The target was the RGS domain of human Regulator of G-protein signaling 20: SFDKLMVTPAGRNAFREFLRTEFSEENMLFWMACEELKKEANKNIIEEKARIIYEDYISILSPKEVSLDSRVREVINRNMVEPSQHIFDDAQLQIYTLMHRDSYPRFMNSAVYKDLL

The starting binder was a 122-residue nanobody (VHH): QVQLVESGGALVQPGGSLRLSCAASGFTFSEGVMRWYRQAPGKEREWVATIILSDGETAYEDSVKGRFTISRDDARNTVYLQMNSLKPEDTAVYYCAKVTYDYGLLRKTLSWGQGTQVTVSS

Predicted starting complex, target first:
Amino acid sequence: SFDKLMVTPAGRNAFREFLRTEFSEENMLFWMACEELKKEANKNIIEEKARIIYEDYISILSPKEVSLDSRVREVINRNMVEPSQHIFDDAQLQIYTLMHRDSYPRFMNSAVYKDLL
Amino acid sequence: QVQLVESGGALVQPGGSLRLSCAASGFTFSEGVMRWYRQAPGKEREWVATIILSDGETAYEDSVKGRFTISRDDARNTVYLQMNSLKPEDTAVYYCAKVTYDYGLLRKTLSWGQGTQVTVSS
Repeated sequence: SFDKLMVTPAGRNAFREFLRTEFSEENMLFWMACEELKKEANKNIIEEKARIIYEDYISILSPKEVSLDSRVREVINRNMVEPSQHIFDDAQLQIYTLMHRDSYPRFMNSAVYKDLL
Repeated sequence: QVQLVESGGALVQPGGSLRLSCAASGFTFSEGVMRWYRQAPGKEREWVATIILSDGETAYEDSVKGRFTISRDDARNTVYLQMNSLKPEDTAVYYCAKVTYDYGLLRKTLSWGQGTQVTVSS
């Protein structure tokens, strides 16, 4: 299942390789960066990582920006004044759902997936 | 339907300059997000520059900052890449791209031009 794929290093690496072939690897990179942010407890590190994630994945100037609905983007923009470790939780869920619905079915039919089995 | 046509690629000497053009149609130009990419032989296509057409904000890949400038001509629906101080490492096919956001599918897609060849050699 997609959930099982995403919890293993081998599964994530294979799926990330597949996403690279479709120019959508940023979705996986964003999801992984958000997972790391949730583990942080130091307020200074949280703020630093949140700003890096924003510049790399949220800003439309970035080539690695992910597609988010305007409401989720607007909430992130307001909360960047004082970001928490959970600032991207809604966005992360949207990207996870997108990957599961859109990219995962094609991955299961790919050579990368078959080599993983 | 988004259509992008690049032009201006040429053979130039190191240190030379070149301006690429990307004529765009099929979307509201003033609302577009446009990018230049390049692909050297045997390498993956890499991002070069972005412009947000509504307000003119730009961003550049580190190796081209100070040498390349992305710009636009709203009257002609055209995006440019001015390339100065060209180096052999800049040799590549250069592609114009338009980012389209699909609200219904929560998806970002890129529409590509056919590319224009830039060769920097003695």

Residues are numbered sequentially along each chain, not by an antibody scheme. The site centred on a target loop running from I60 to D69, together with helical residues including E26, L98 and D102. All structures and binding changes described here were computational predictions, not experimental observations.

In the starting model, the nanobody's CDR2 residues T50, I52, E57 and A59 gathered around target L61, while R35 of CDR1 and framework W47 lay against target P63. CDR3 faced the acidic part of the site, with Y101 at target E65, L106 at target D69, and R107 and K108 forming salt bridges to target D102 and E26, respectively. Each candidate was made from the best design so far, the incumbent, and compared with it.

The first candidate carried V99N, and the predicted outcome was no change in affinity. This CDR3 valine had no steady contact with the target, so there may have been little to lose. The asparagine could not be placed reliably, and the starting design remained the incumbent.

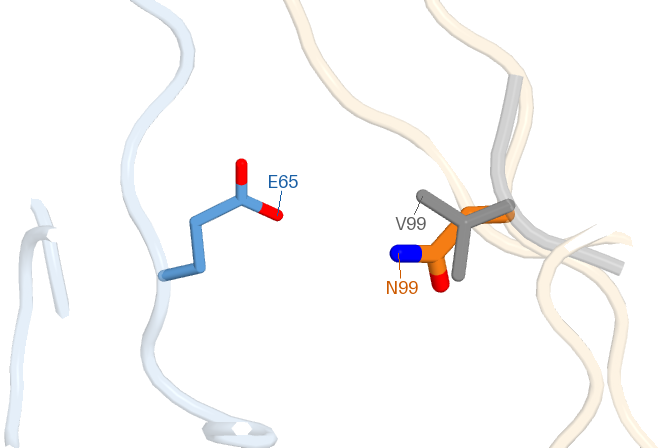
V99N is shown near target E65, with the old side chain gray, the new one orange and target residues blue, as in every close-up. Only one of the repeated predictions is pictured each time, with dashes for its possible hydrogen bonds; the text goes by what most predictions agree on, which may be fewer bonds.

The T50I variant was predicted to bind more weakly than the incumbent. T50 had both packed against target L61 and hydrogen-bonded to its backbone. Isoleucine keeps threonine's branched shape but is larger and lacks the hydroxyl. Either difference could explain the loss, although its modelled position was uncertain.

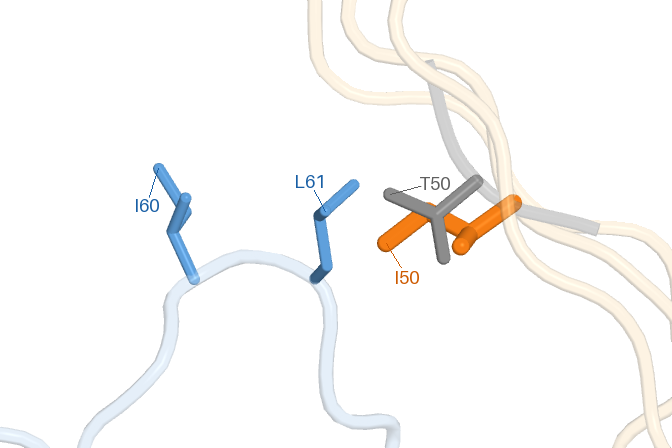
T50I is shown with target I60 and L61.

R35M was binding-neutral in the model and was not kept. The arginine had rested on target P63 and hydrogen-bonded to the backbone of S62 and P63, which methionine only grazed. Elsewhere, binder K108 lost its salt bridge to target E26, while the backbone of binder L106 gained a hydrogen bond to target S67, perhaps offering some compensation.

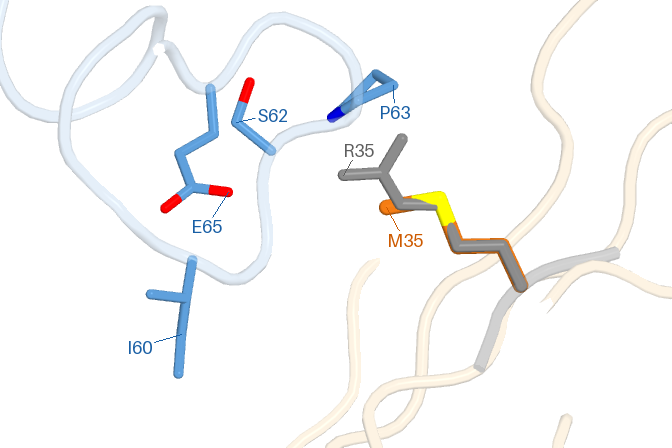
R35M is shown with target I60, S62, P63 and E65.

For R35Y, the prediction was unchanged affinity. Tyrosine had no dependable pose, so what replaced the arginine's hydrogen bonds was unclear. Together, the two substitutions suggested that a residue can look well connected without being essential.

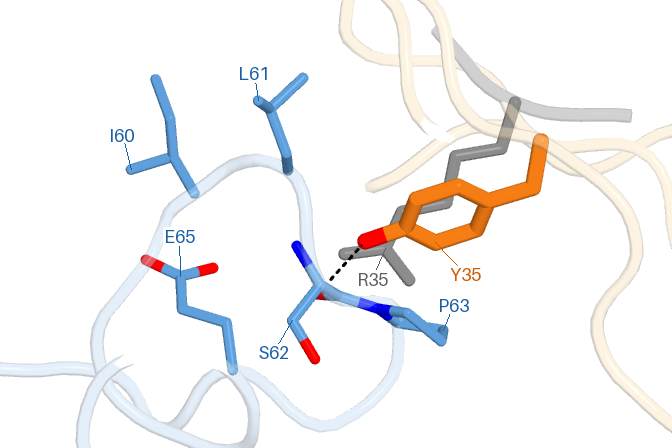
R35Y is shown with target I60, L61, S62, P63 and E65.

The E57Y variant was computed to be a weaker binder than the incumbent. The CDR2 glutamate had leaned against target L61. An aromatic ring can in principle pack well with leucine, but this one found no clear position, and the contacts did not explain the loss.

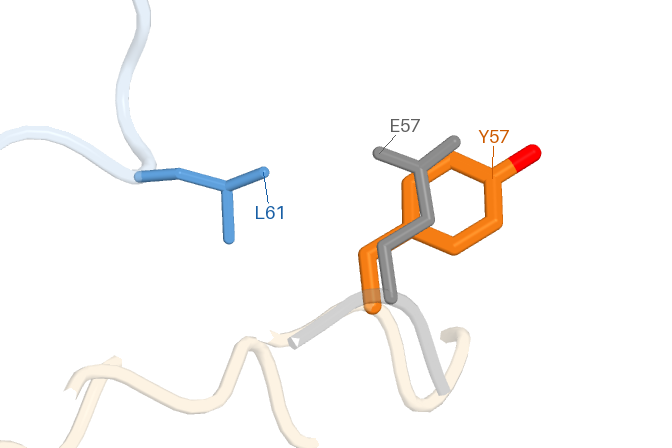
E57Y is shown beside target L61.

R107Y neither helped nor hindered predicted binding. The salt bridge to target D102 gave way to packing against target L98. The binder's backbone at 106 and 107 also gained hydrogen bonds to target S67, and binder L105 settled against target R101. This looked like an even trade, and arginine stayed.

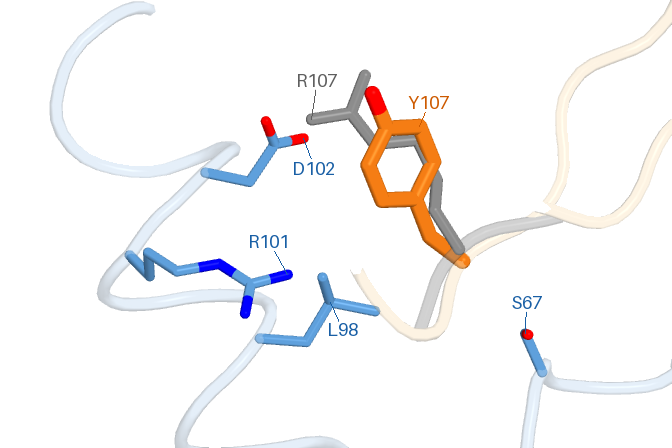
R107Y is shown with target S67, L98, R101 and D102.

With I52W, the predicted outcome was a loss of affinity. The CDR2 isoleucine had nestled against target I60 and L61, whereas tryptophan could not be positioned with confidence. Its double ring was probably too bulky for the space, even beside hydrophobic partners.

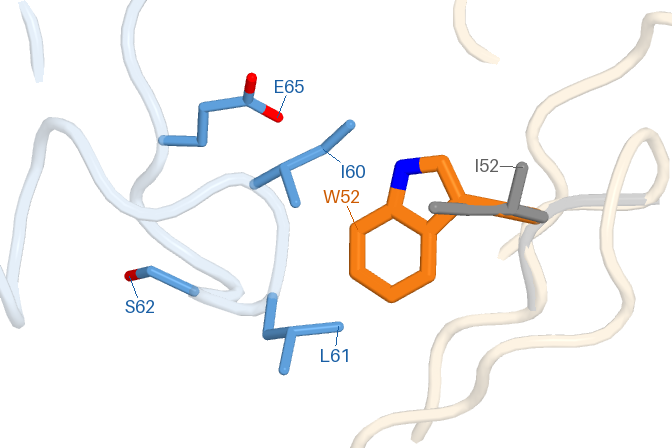
I52W is shown with target I60, L61, S62 and E65, with the old binder laid onto the new pose.

The L105N variant was no different from the incumbent in modelled binding. This CDR3 leucine had only brushed target L98 and R101. The asparagine's backbone hydrogen-bonded to target R101, and binder L106 gained packing against target L68 and L98, but these added contacts brought no evident advantage.

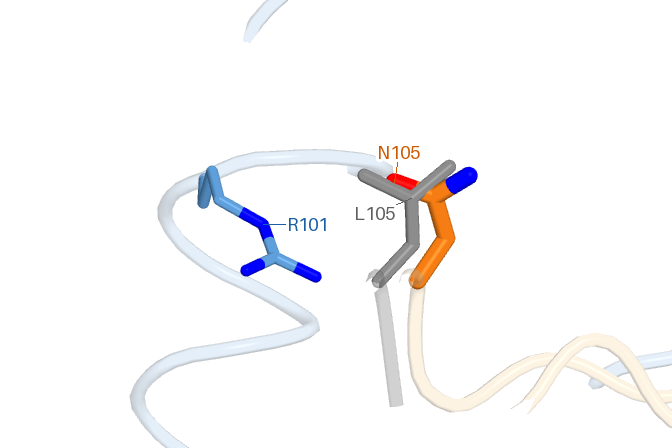
L105N is shown beside target R101.

L105V was also predicted to be binding-neutral. Valine replaced the leucine's glancing contacts with the same backbone hydrogen bond to target R101. Since a polar and a nonpolar residue behaved alike, the side chain seemed to matter little, and L105 was retained.

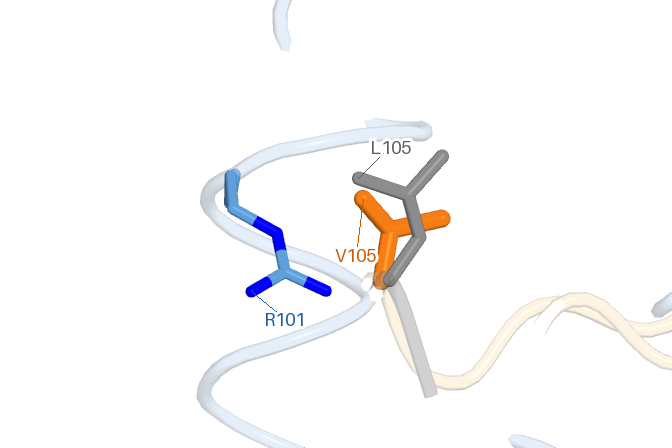
L105V is shown beside target R101.

For K108Y, the model predicted a loss of affinity. The lysine had formed a salt bridge with target E26 and a hydrogen bond to the backbone of target E65. Tyrosine, whose placement was uncertain, lacks the flexible reach and positive charge that probably suited this acidic region.

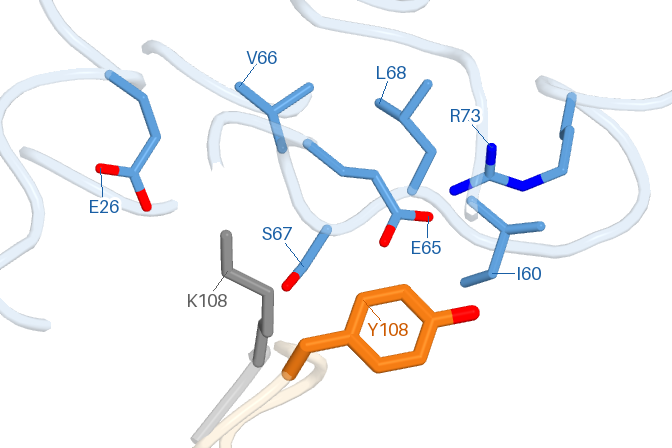
K108Y is shown with target E26, I60, E65, V66, S67, L68 and R73.

The E57F variant was expected to bind less tightly than the incumbent. Phenylalanine had no reliable pose to replace the glutamate's contact with target L61. Because tyrosine had fared similarly, its hydroxyl was unlikely to be the problem; ring bulk and loss of the negative charge both remained possible causes.

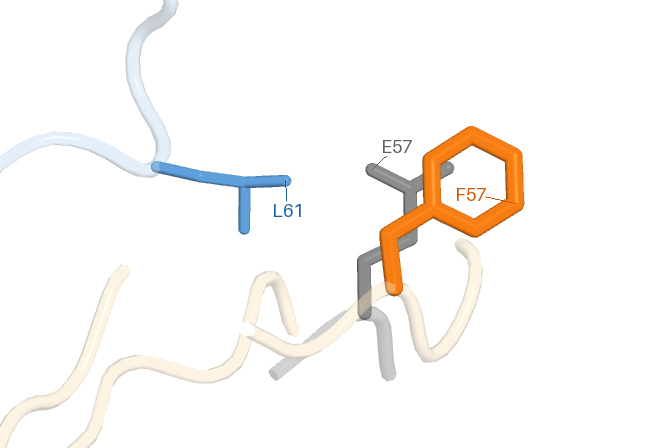
E57F is shown beside target L61.

T50W hindered binding in the model. A small residue that had hydrogen-bonded to the backbone of target L61 became the largest available, with no well-defined position. Tryptophan plausibly prevented the target loop from approaching as closely.

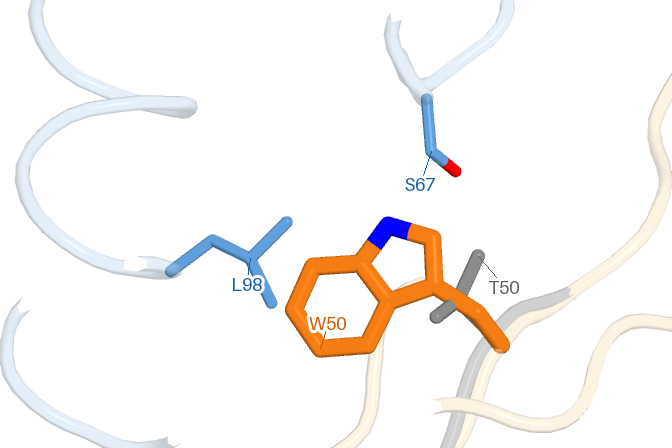
T50W is shown with target S67 and L98, with the old binder laid onto the new pose.

For R107S, the predicted outcome was no change in affinity. Serine could not be placed reliably, but as an uncharged residue it cannot preserve the salt bridge to target D102. As with R107Y, that bridge appeared dispensable, which is common for charge pairs that compete with water.

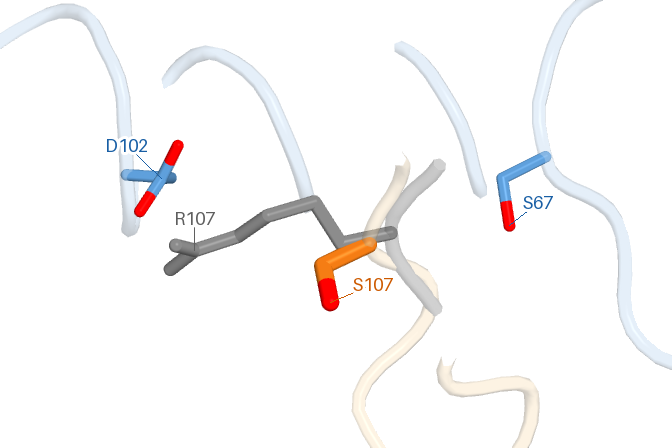
R107S is shown with target S67 and D102.

The T50M variant was modelled as a weaker binder than the incumbent, still the starting design. Methionine's pose was unresolved, and its side chain cannot donate threonine's hydrogen bond to target L61. Branched, aromatic and flexible replacements had now all fallen short, suggesting a need for the hydroxyl, the small size or both.

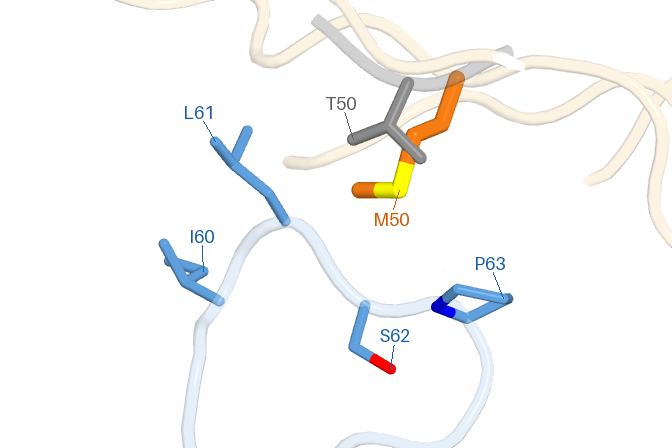
T50M is shown with target I60, L61, S62 and P63.

Y101R helped predicted binding, and this candidate became the incumbent. The CDR3 tyrosine had packed against target E65 and hydrogen-bonded to it, whereas arginine formed a salt bridge with the same residue. A positive charge probably complemented this acidic stretch better than a neutral ring.

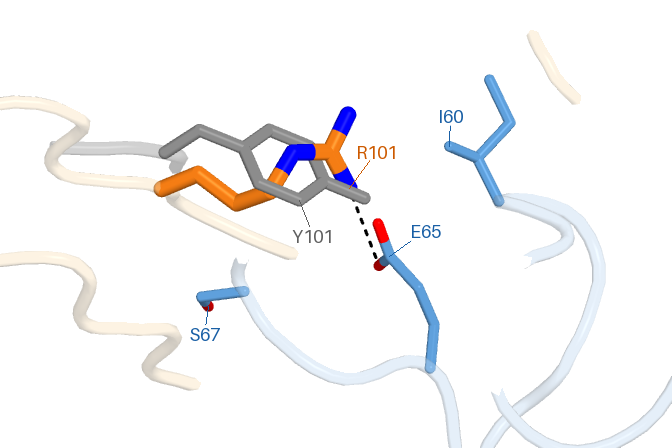
Y101R is shown with target I60, E65 and S67.

On the Y101R background, L106Y gave no predicted change in affinity and was set aside. The leucine had lain against target D69, Q94 and L98, and tyrosine kept the first two contacts. Binder R101 gained packing against target I60, and the backbone of binder R107 bonded to target S67. However, R107 also came close to the target's own R101, and repulsion may have offset those gains.

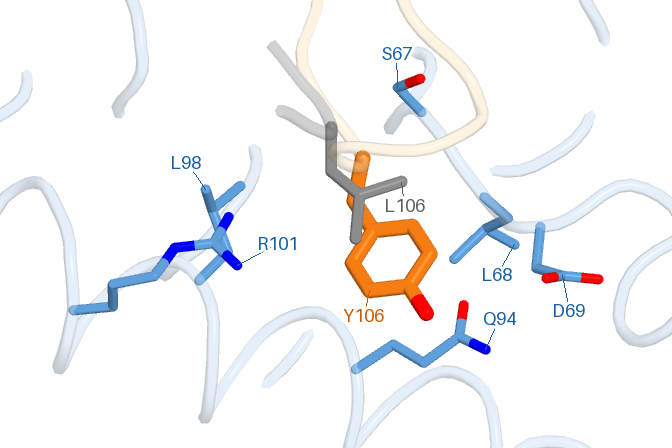
L106Y is shown with target S67, L68, D69, Q94, L98 and R101.

The L106G variant was predicted to bind more strongly than the incumbent and replaced it. Glycine gave up the leucine's packing against target D69, Q94 and L98 and only skimmed S67 and L98, so the contacts did not explain the gain. Its small size or backbone freedom may have let CDR3 sit more comfortably.

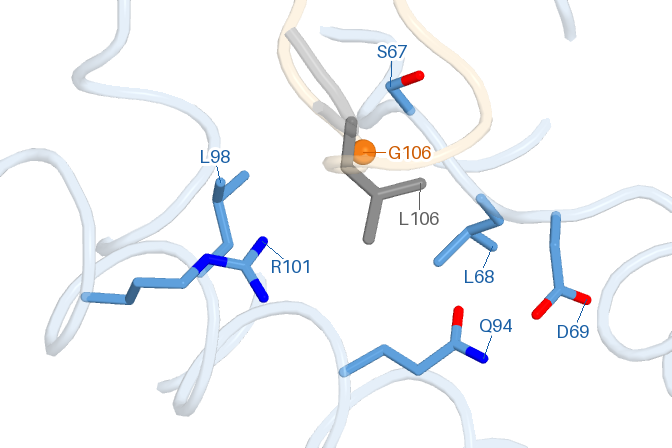
L106G is shown with target S67, L68, D69, Q94, L98 and R101.

Adding L105Y to Y101R/L106G left predicted affinity unchanged, so it was not carried forward. Both leucine and tyrosine bonded through their backbone to target R101. Binder R101 gained a hydrogen bond to the backbone of target I60 and packing against E65, and binder Y103 met target L68. Once again, extra contacts did not amount to a better design.

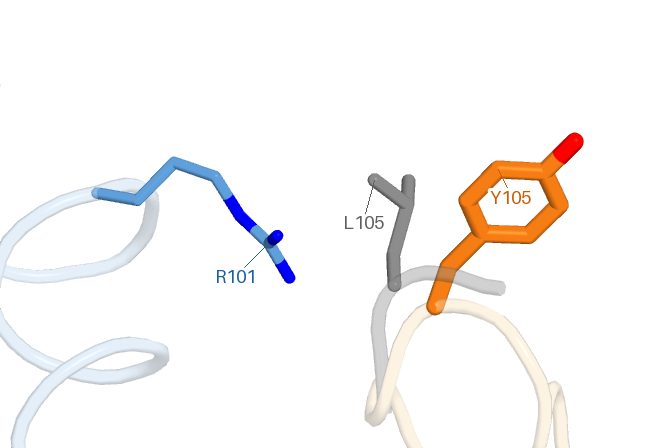
L105Y is shown beside target R101.

I52A helped binding in the model and was kept. Alanine made only slight contact with target I60 and L61, where isoleucine had packed. Meanwhile, binder V33 came against target I60, and binder R101 gained a hydrogen bond and packing with target S67. Removing bulk may have let neighbouring residues engage the loop, a reading consistent with the predicted loss for I52W.

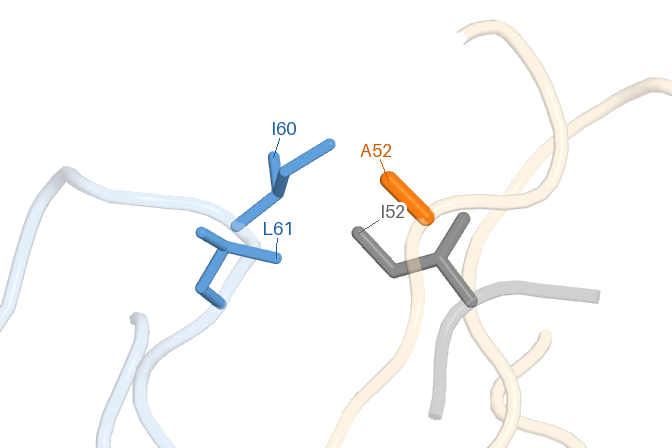
I52A is shown with target I60 and L61.

The best design overall was I52A/Y101R/L106G: QVQLVESGGALVQPGGSLRLSCAASGFTFSEGVMRWYRQAPGKEREWVATIALSDGETAYEDSVKGRFTISRDDARNTVYLQMNSLKPEDTAVYYCAKVTRDYGLGRKTLSWGQGTQVTVSS

Its predicted binding was far better than that of the starting nanobody, although confidence in the modelled interface was only moderate. In this model, binder R101 lay along target S67, L68 and D69, hydrogen-bonding to S67 and the backbone of L68. Its earlier salt bridge with E65 was no longer seen, so its value may not have depended on that particular pairing. The backbone of binder G106 also bonded to target S67, and binder R107 kept its bridge to D102 while lying near the like-charged target R106.

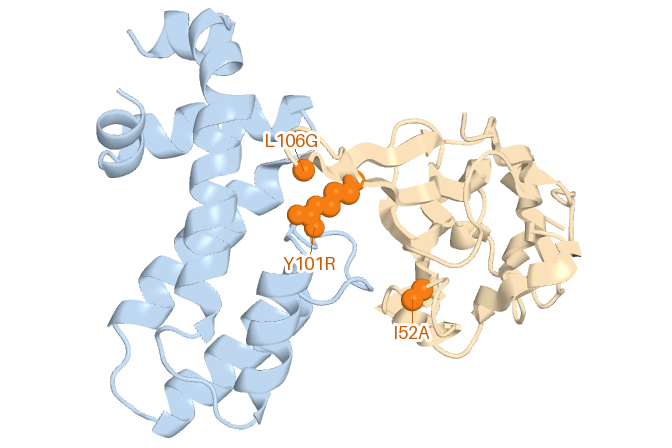
The whole final complex is shown with the target pale blue, the binder pale orange and the side chains that differ from the start as orange spheres.

Taken together, the predictions favored a binder that met the target's I60–P63 segment without excess bulk and offered positive charge to the acidic region nearby. In CDR2, that meant threonine at 50 to bond with the backbone of target L61, a small alanine at 52, and glutamate rather than an aromatic residue at 57. Binder V33, W47 and A59 supplied further packing but were never varied. In CDR3, the model preferred long, positively charged hydrogen-bond donors, arginine at 101 and lysine at 108, with glycine at 106.

Binder positions 35, 99, 105 and 107 tolerated the substitutions tried without benefiting from them. The changes to avoid were larger hydrophobic side chains at 50 and aromatic rings at 52, 57 or 108. No added aromatic ring improved predicted binding anywhere; the model rewarded a well-placed positive charge and smaller side chains at 52 and 106.